# Side-chain requirements of a nanobody interface with a Sel1 repeat protein

The target was a Sel1 repeat family protein from Eubacteriales.

Target sequence: MESYYRLQYEILRLIDDGKISEAQQYLWKKVHQQDTDALAIIGFLYFYGVGLKKDEQKGKKILQEAVQKGNVVAADFIKNIE

Starting nanobody (VHH), numbered sequentially along the chain: QVQLQESGGGLVQAGGSLTLSCAVSGLTSSVKIMGWFRQAPGKEREFVAAIIWSSGSTYYTDSVKGRFTISRDNAKNTVFLQMNSLKPEDTAVYYCAANLLPLIIVIRRPEGYDYWGQGTQVTVSS

This is the structural model for those sequences.
């Protein structure tokens, strides 16, 4: 949970600084290292349109992939919206 | 099932102070983030302050930094908003809100909060 908060702090800081491409590159690098928290965060960025054009369907699809990989936060979210 | 009830609103002169309280009940162990939002007539709800329940870390909108303080009482499931140096622009209905997911990326967004109180009116006269 602490690393999950730390990841979000870094991403939000980058987005607030207007560095969207850097935020995405950082998250996708983590996903390639099998970080399911990073995958869930990407899904949330699309779902809510945080720094990205809002795309709920793409966000939900990415979050469902994170659920398949065992991410608890994504699973809790998907339960809440269904 | 989380229930939120605000209190402490009222009429105050510019430069004055108020303390808002938010009593949290129900499944309180599920709460991850608590926030305060406000809504002036004809405007959308806007973020004021938030606190991460586990760490005590706080966030503020720029217009209230240095004047407002969000805090929590560890023993009573209560969140406070201390409002100092109040301005007429602070006039609004103030809402507390609870987010049951640890989603800091939406901490300033009303859409990120699952439960809301009924609101308490704060009116700042000149």
């Amino acid at each position: 949970m602490e690393s999950y908060y730390r990841l979000q702090y870094e991403i939000l800081r980058l987005i607030d600084d207007g560095k969207i491409s850097e935020a995405q590159q950082y998250l996708w690098k983590k996903v390639h290292q099998q970080d399911t928290d990073a995958l869930a965060i990407i899904g949330f960025l699309y779902f809510y349109g945080v720094g990205l054009k809002k795309d709920e369907q793409k966000g939900k699809k990415i979050l469902q992939e994170a659920v398949q990989k065992g991410n608890v936060v994504a699973a809790d979210f998907i339960k809440n919206i269904e | 099932q989380v229930q939120l009830q605000e209190s402490g609103g009222g009429l105050v002169q510019a430069g004055g102070s108020l303390t808002l309280s938010c009593a949290v009940s129900g499944l309180t162990s599920s709460v991850k983030i608590m926030g305060w939002f406000r809504q002036a007539p004809g405007k959308e709800r806007e973020f004021v302050a938030a606190i991460i329940w586990s760490s005590g870390s706080t966030y503020y909108t720029d217009s209230v930094k240095g004047r407002f303080t969000i805090s929590r009482d560890n023993a009573k499931n209560t969140v406070f908003l201390q409002m100092n140096s109040l301005k007429p622009e602070d006039t609004a209905v103030y809402y507390c809100a609870a987010n049951l997911l640890p989603l800091i990326i939406v901490i300033r967004r009303p859409e990120g909060y699952d439960y809301w109180g009924q609101g308490t009116q704060v009116t700042v006269s000149s």

All structures and effects described here came from structure prediction, and binding was never measured.

## CDR3 near target Tyr48 and Leu45

The Val106→Ala mutation, in the binder's CDR3 loop, gave a much lower predicted affinity than the starting design, which served as the baseline. Valine had rested against target Tyr48, whereas the alanine mutant could not be placed reliably on the target. Removing two methyl groups probably left too little nonpolar surface to meet the tyrosine.

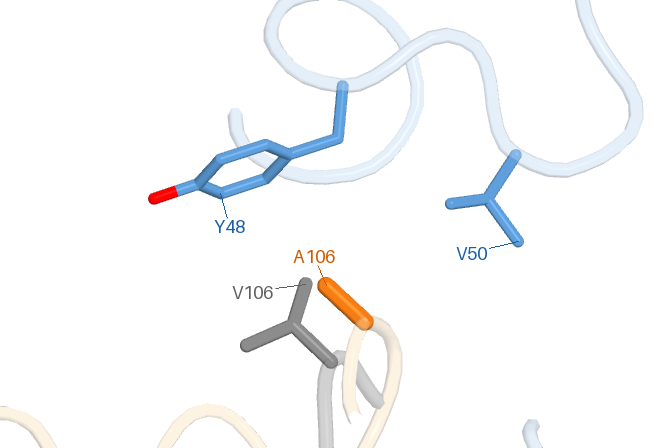
Val106→Ala near target Tyr48 and Val50, with the old side chain in gray, the new one in orange and target residues in blue. Dashes in these pictures mark polar contacts in a single prediction; the text goes by what most predictions agree on, which may be fewer bonds.

Predicted affinity was far lower for Glu111→Arg. The glutamate, further along CDR3, had also lain against target Tyr48, and its replacement left the binding mode uncertain. Arginine is longer and opposite in charge, and either difference could have disturbed this part of the loop.

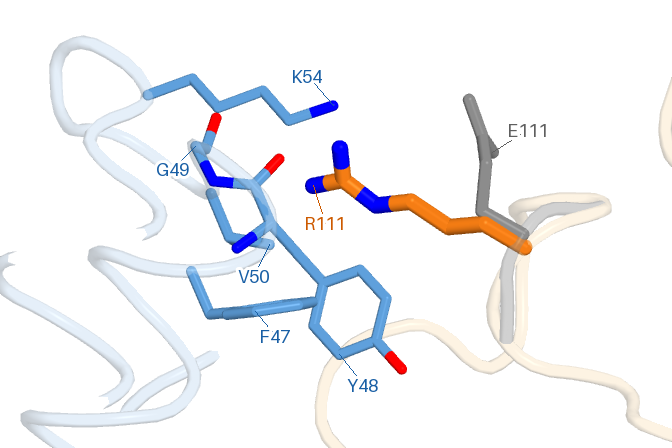
Glu111→Arg laid onto the baseline pose, with target Phe47, Tyr48, Gly49, Val50 and Lys54.

Val106→Phe lowered predicted affinity sharply. An aromatic ring might in principle stack with target Tyr48, but the valine contact gave way to a complex with no dependable orientation. Together with the alanine mutant, this suggested a site that needed a nonpolar group of about valine's size.

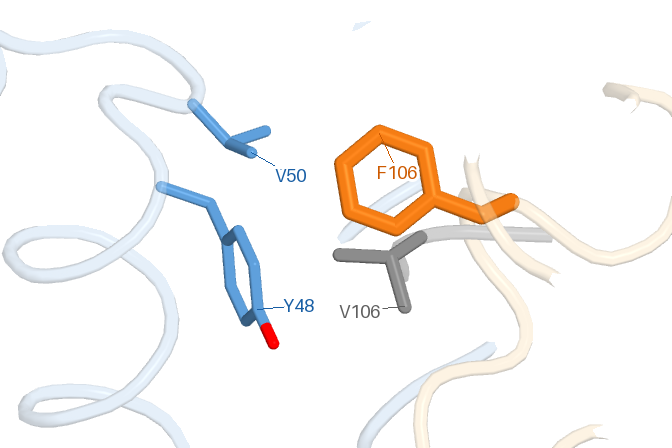
Val106→Phe beside target Tyr48 and Val50.

With Ile105→Val, predicted affinity fell far below the baseline. The binder's isoleucine had formed a backbone hydrogen bond to target Gln8 and nestled against Gln8, Phe44 and Leu45, all in helices. Valine is only one carbon smaller, yet the mutant had no well-defined position. The extra reach of isoleucine may have been needed to fill this largely hydrophobic site.

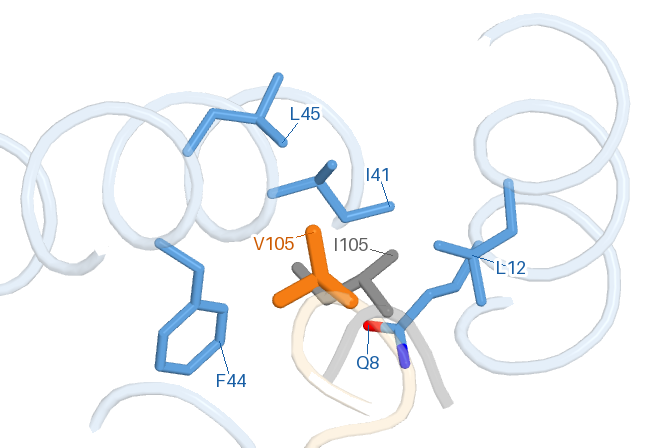
Ile105→Val among target Gln8, Leu12, Ile41, Phe44 and Leu45.

Gly112→Trp produced a large drop in predicted affinity. This CDR3 glycine had only grazed target Tyr48, and with tryptophan in its place the arrangement of the complex became uncertain. The bulky indole probably needed more room than was available beside the tyrosine. None of the mutations up to this point was retained.

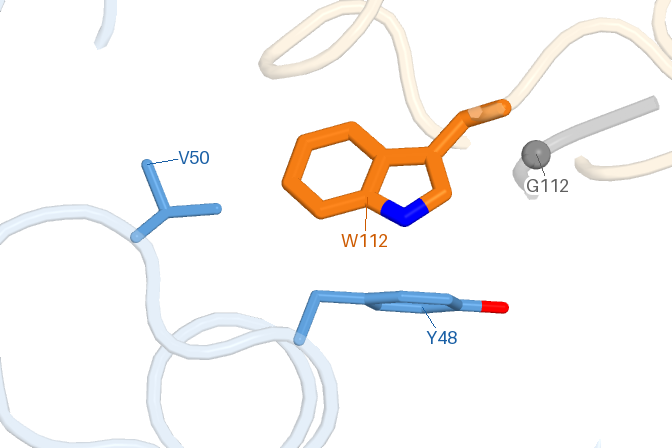
Gly112→Trp near target Tyr48 and Val50.

## The flanks and centre of CDR3

The Leu101→Met mutant had a lower predicted affinity than the starting design. Leucine had contacted target Asp76 and Phe77, while methionine kept Phe77 and reached toward Phe44 and Tyr48. Elsewhere, binder Lys32 gained a salt bridge with target Asp76, and binder Ile105 exchanged target Phe44 for Ile11 and Leu12. Binder Ile52 lost target Tyr9, and binder Val106 lost target Tyr48. The longer, more flexible side chain appeared to shift the interface in a way that the new contacts did not repay.

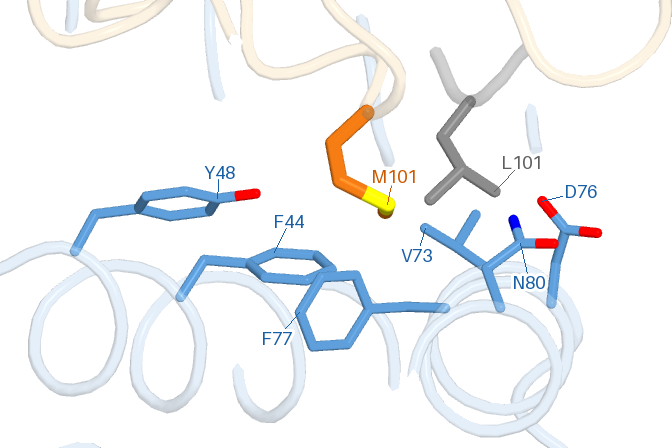
Leu101→Met with target Phe44, Tyr48, Val73, Asp76, Phe77 and Asn80.

For Leu101→Asn, predicted affinity was much lower. No trustworthy complex emerged to replace the one in which leucine met target Asp76 and Phe77. Asparagine resembles leucine in outline but ends in a polar amide, which was probably a poor partner for the phenylalanine ring.

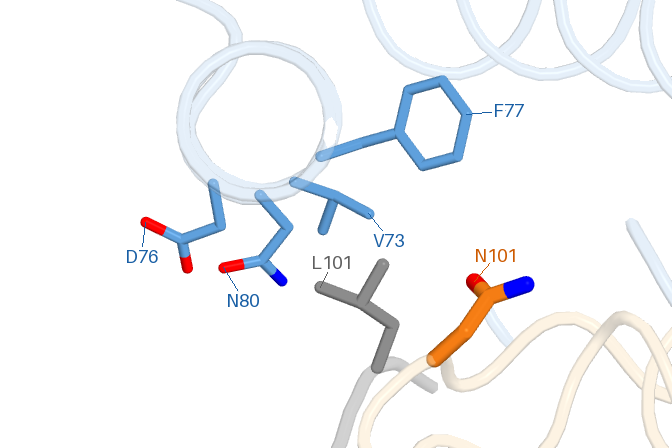
Leu101→Asn superimposed on the baseline pose, with target Val73, Asp76, Phe77 and Asn80.

Glu111→Met reduced predicted affinity by a wide margin. Methionine might have been expected to reproduce the glutamate's contact with target Tyr48, but the mutant's placement was unresolved. Since neither a positive nor a neutral side chain had substituted for it, the carboxylate may have mattered, although the contact with Tyr48 did not explain why.

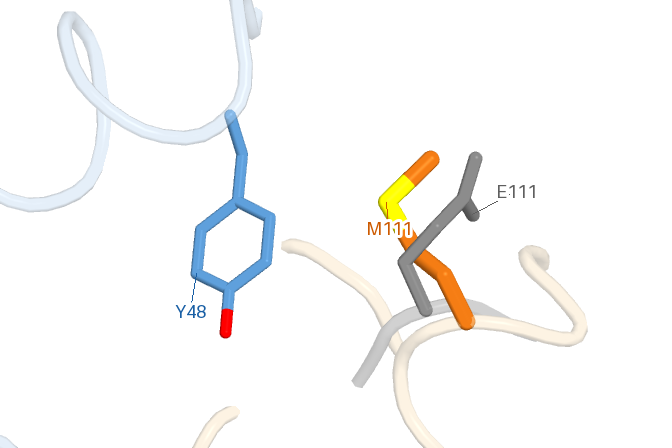
Glu111→Met next to target Tyr48.

A steep loss of predicted affinity followed Ile104→Phe. In the baseline, this binder isoleucine lay along target Tyr5, Gln8 and Tyr9 and made a backbone hydrogen bond to Gln8. The mutant could not be positioned with any certainty. A rigid ring may have been too large to sit against the helix while the backbone stayed close to Gln8.

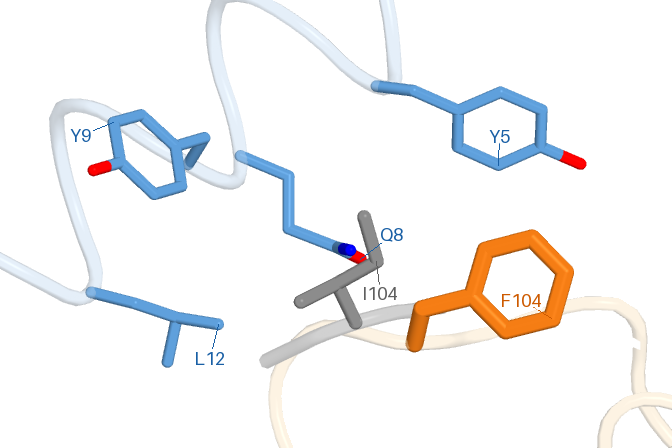
Ile104→Phe facing target Tyr5, Gln8, Tyr9 and Leu12.

Ile105→Lys lowered predicted affinity. The nanobody adopted a different pose, in which residue 105 made a backbone hydrogen bond to target Tyr48 and gave up its contacts with Gln8, Phe44 and Leu45. Burying a charge in the original site would probably have been costly. Like the valine mutant, this one suggested that the site called for a sufficiently large aliphatic side chain.

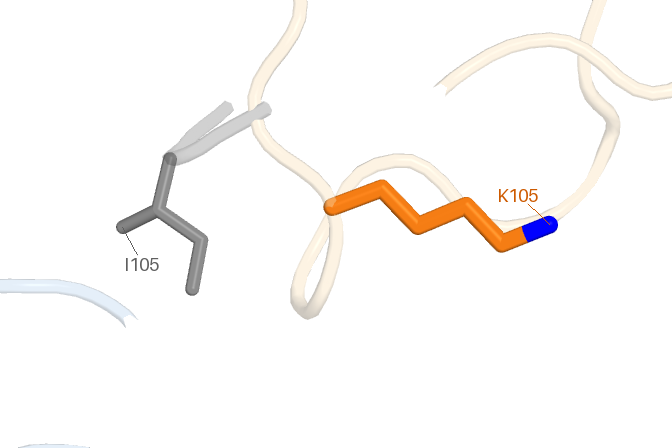
Ile105→Lys, with the baseline binder laid onto the new pose and no target residue close enough to be drawn.

Predicted affinity dropped greatly with Leu101→Gln. The leucine's contacts with target Asp76 and Phe77 again gave way to an ill-defined complex. Both amides had now fared worse than methionine, and methionine worse than leucine, which implied that nonpolar character mattered most here and shape second. The starting design remained the baseline.

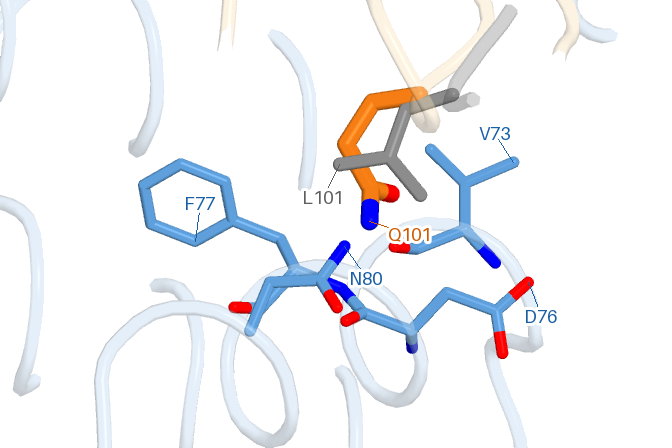
Leu101→Gln near target Val73, Asp76, Phe77 and Asn80.

## Target Asp16 and the Tyr48 loop region

Arg108→Phe left predicted affinity far lower. The CDR3 arginine had formed a salt bridge with target Asp16, which phenylalanine cannot make, and the mutant had no reliable binding mode. The charge pair probably helped to fix the loop on a surface otherwise held largely by nonpolar contacts.

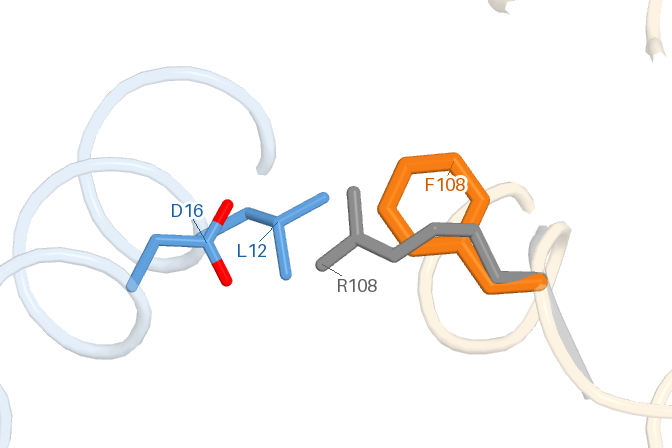
Arg108→Phe laid onto the baseline pose, with target Leu12 and Asp16.

The Arg109→Tyr mutant showed a much lower predicted affinity. The binder's arginine had hydrogen-bonded to the backbone of target Tyr48 and Gly49 and leaned on Val50 in the adjoining loop. With tyrosine, the orientation of the nanobody was uncertain. The stiff, broad ring may have fitted poorly where a flexible chain had lain, so the lost hydrogen bonds were not necessarily the cause.

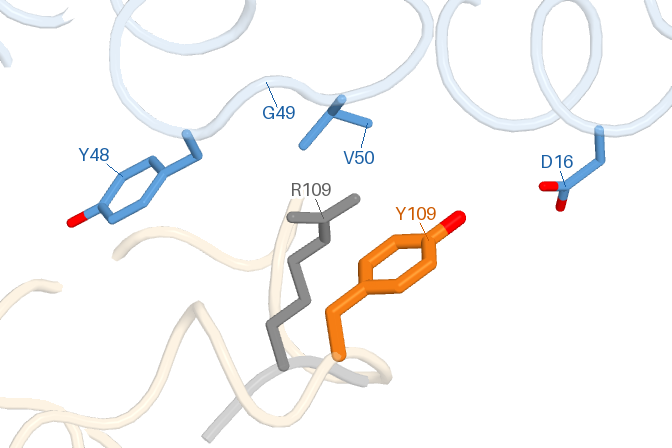
Arg109→Tyr with target Asp16, Tyr48, Gly49 and Val50.

Gly112→Ala raised predicted affinity. Where glycine had made only glancing contact with target Tyr48, alanine sat against it, and binder Ile52 in CDR2 moved its contact from target Tyr9 to Tyr5. A methyl group seemed to fill a space too small for tryptophan, and it may also have stiffened the loop. This mutant became the baseline.

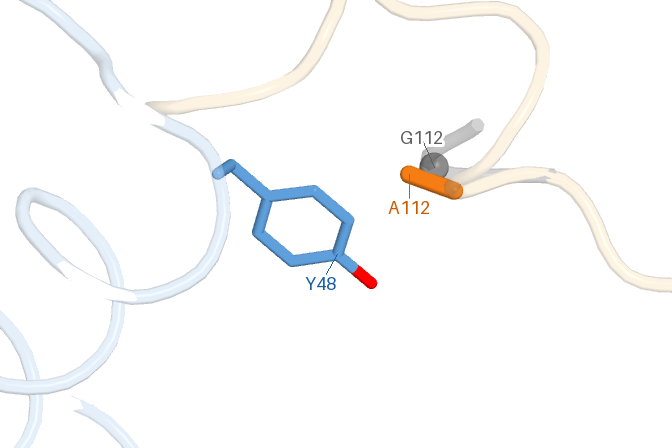
Gly112→Ala beside target Tyr48.

## CDR2 and the hydrophobic face of CDR3

On the Ala112 baseline, Tyr59→Asn made predicted affinity much lower. This CDR2 tyrosine had rested on target Tyr9, whereas asparagine kept no consistent contact with the target. The shorter side chain apparently could not span the gap, and the size of the loss suggested that this aromatic contact outside CDR3 was an important support. Tyrosine was kept.

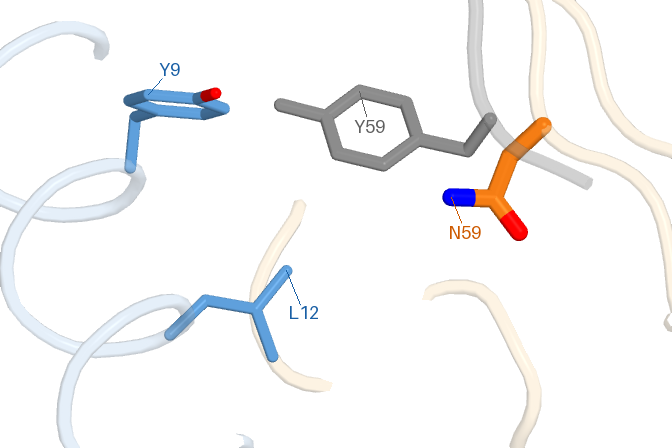
Tyr59→Asn near target Tyr9 and Leu12.

Leu103→Phe brought a large decrease in predicted affinity and was also set aside. In the current baseline, this CDR3 leucine touched target Tyr4 and Phe44, but the mutant could not be modelled in a dependable position. Although its neighbours were aromatic, the space between them probably suited a smaller, more pliable side chain.

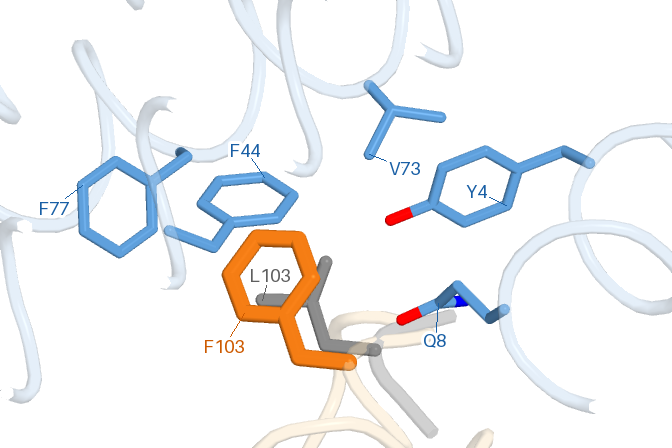
Leu103→Phe among target Tyr4, Gln8, Phe44, Val73 and Phe77.

Predicted affinity was higher with Arg109→Leu. The binder gave up the arginine's hydrogen bonds to the backbone of target Tyr48 and Gly49, and leucine lay against Tyr48 instead. Those bonds were therefore dispensable in the model, perhaps because water competes well for exposed polar groups. Set beside the tyrosine mutant, the result suggested that a compact aliphatic group fitted better here than a ring. Leu109 joined Ala112 in the baseline.

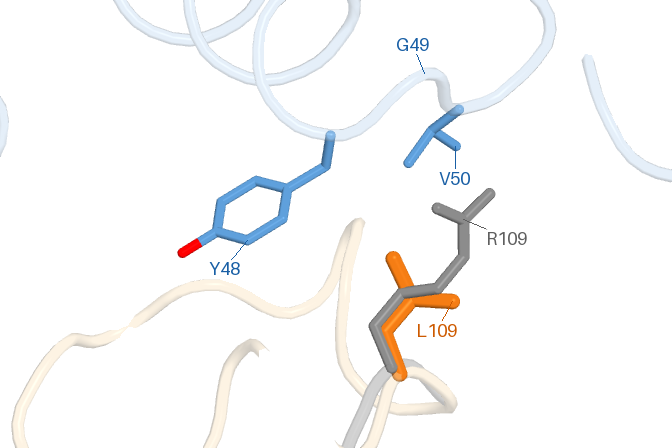
Arg109→Leu with target Tyr48, Gly49 and Val50.

Ile104→Leu increased predicted affinity over that double mutant and was carried forward. In that baseline, the isoleucine contacted target Tyr5 and Gln8 but no longer Tyr9. Leucine kept those contacts and the backbone hydrogen bond to Gln8, and it reached Tyr9 again. Moving the branch one carbon outward probably matched the helix surface better without adding the bulk of phenylalanine.

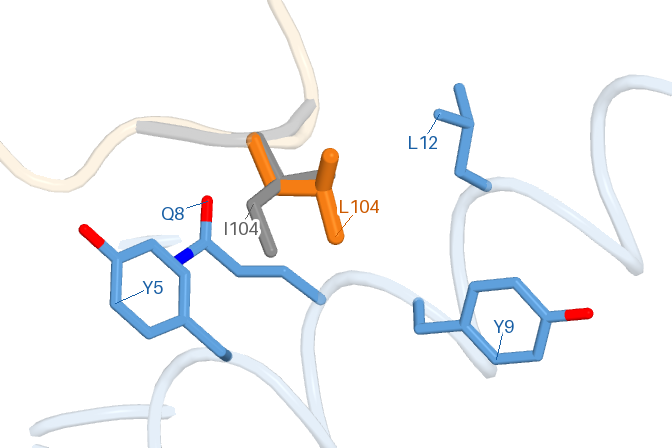
Ile104→Leu facing target Tyr5, Gln8, Tyr9 and Leu12.

## The interface as a whole

The best design combined Ile104→Leu, Arg109→Leu and Gly112→Ala. Its predicted affinity was much higher than that of the starting nanobody, and its interface was modelled with confidence.

Final sequence: QVQLQESGGGLVQAGGSLTLSCAVSGLTSSVKIMGWFRQAPGKEREFVAAIIWSSGSTYYTDSVKGRFTISRDNAKNTVFLQMNSLKPEDTAVYYCAANLLPLLIVIRLPEAYDYWGQGTQVTVSS

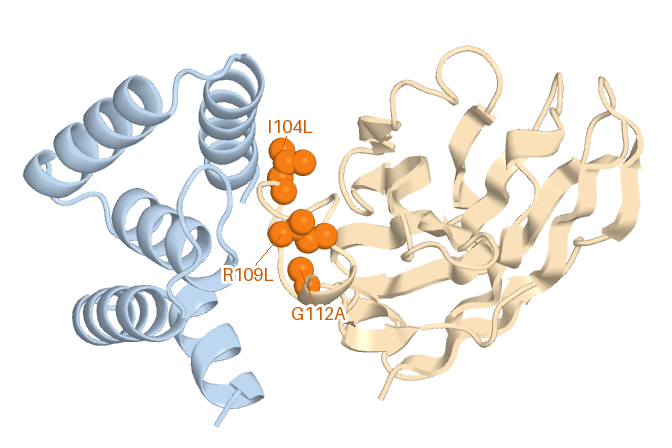
The whole final complex, with the target in pale blue, the binder in pale orange and the side chains that differ from the start as orange spheres.

The predictions favored a largely aliphatic CDR3 anchored to target Gln8 by backbone hydrogen bonds from binder residues 102, 104 and 105. Binder Pro102, which was never mutated, also contacted target Met1, Tyr4, Tyr5 and Val73. Around it, the preferred side chains were leucine at 101 for target Asp76 and Phe77, leucine at 103 for Phe44, leucine at 104 for Tyr5, Gln8 and Tyr9, and isoleucine at 105 for Gln8, Ile41 and Leu45.

Target Tyr48 formed a second focus, best met in the models by binder Val106, Leu109, Glu111 and Ala112. Arginine was favored at binder position 108 for its salt bridge with target Asp16. In CDR2, the predictions favored Tyr59 against target Tyr9, while the untested Ile52 lay against target Tyr5.

The changes to avoid, according to the predictions, were aromatic rings at binder positions 103, 104, 106, 108, 109 and 112, shorter side chains at 59, 105 and 106, amides or methionine at 101, lysine at 105, and arginine or methionine at 111. Although the target surface was rich in aromatic residues, the modelled gains all came from small or medium aliphatic side chains that fitted against its tyrosines.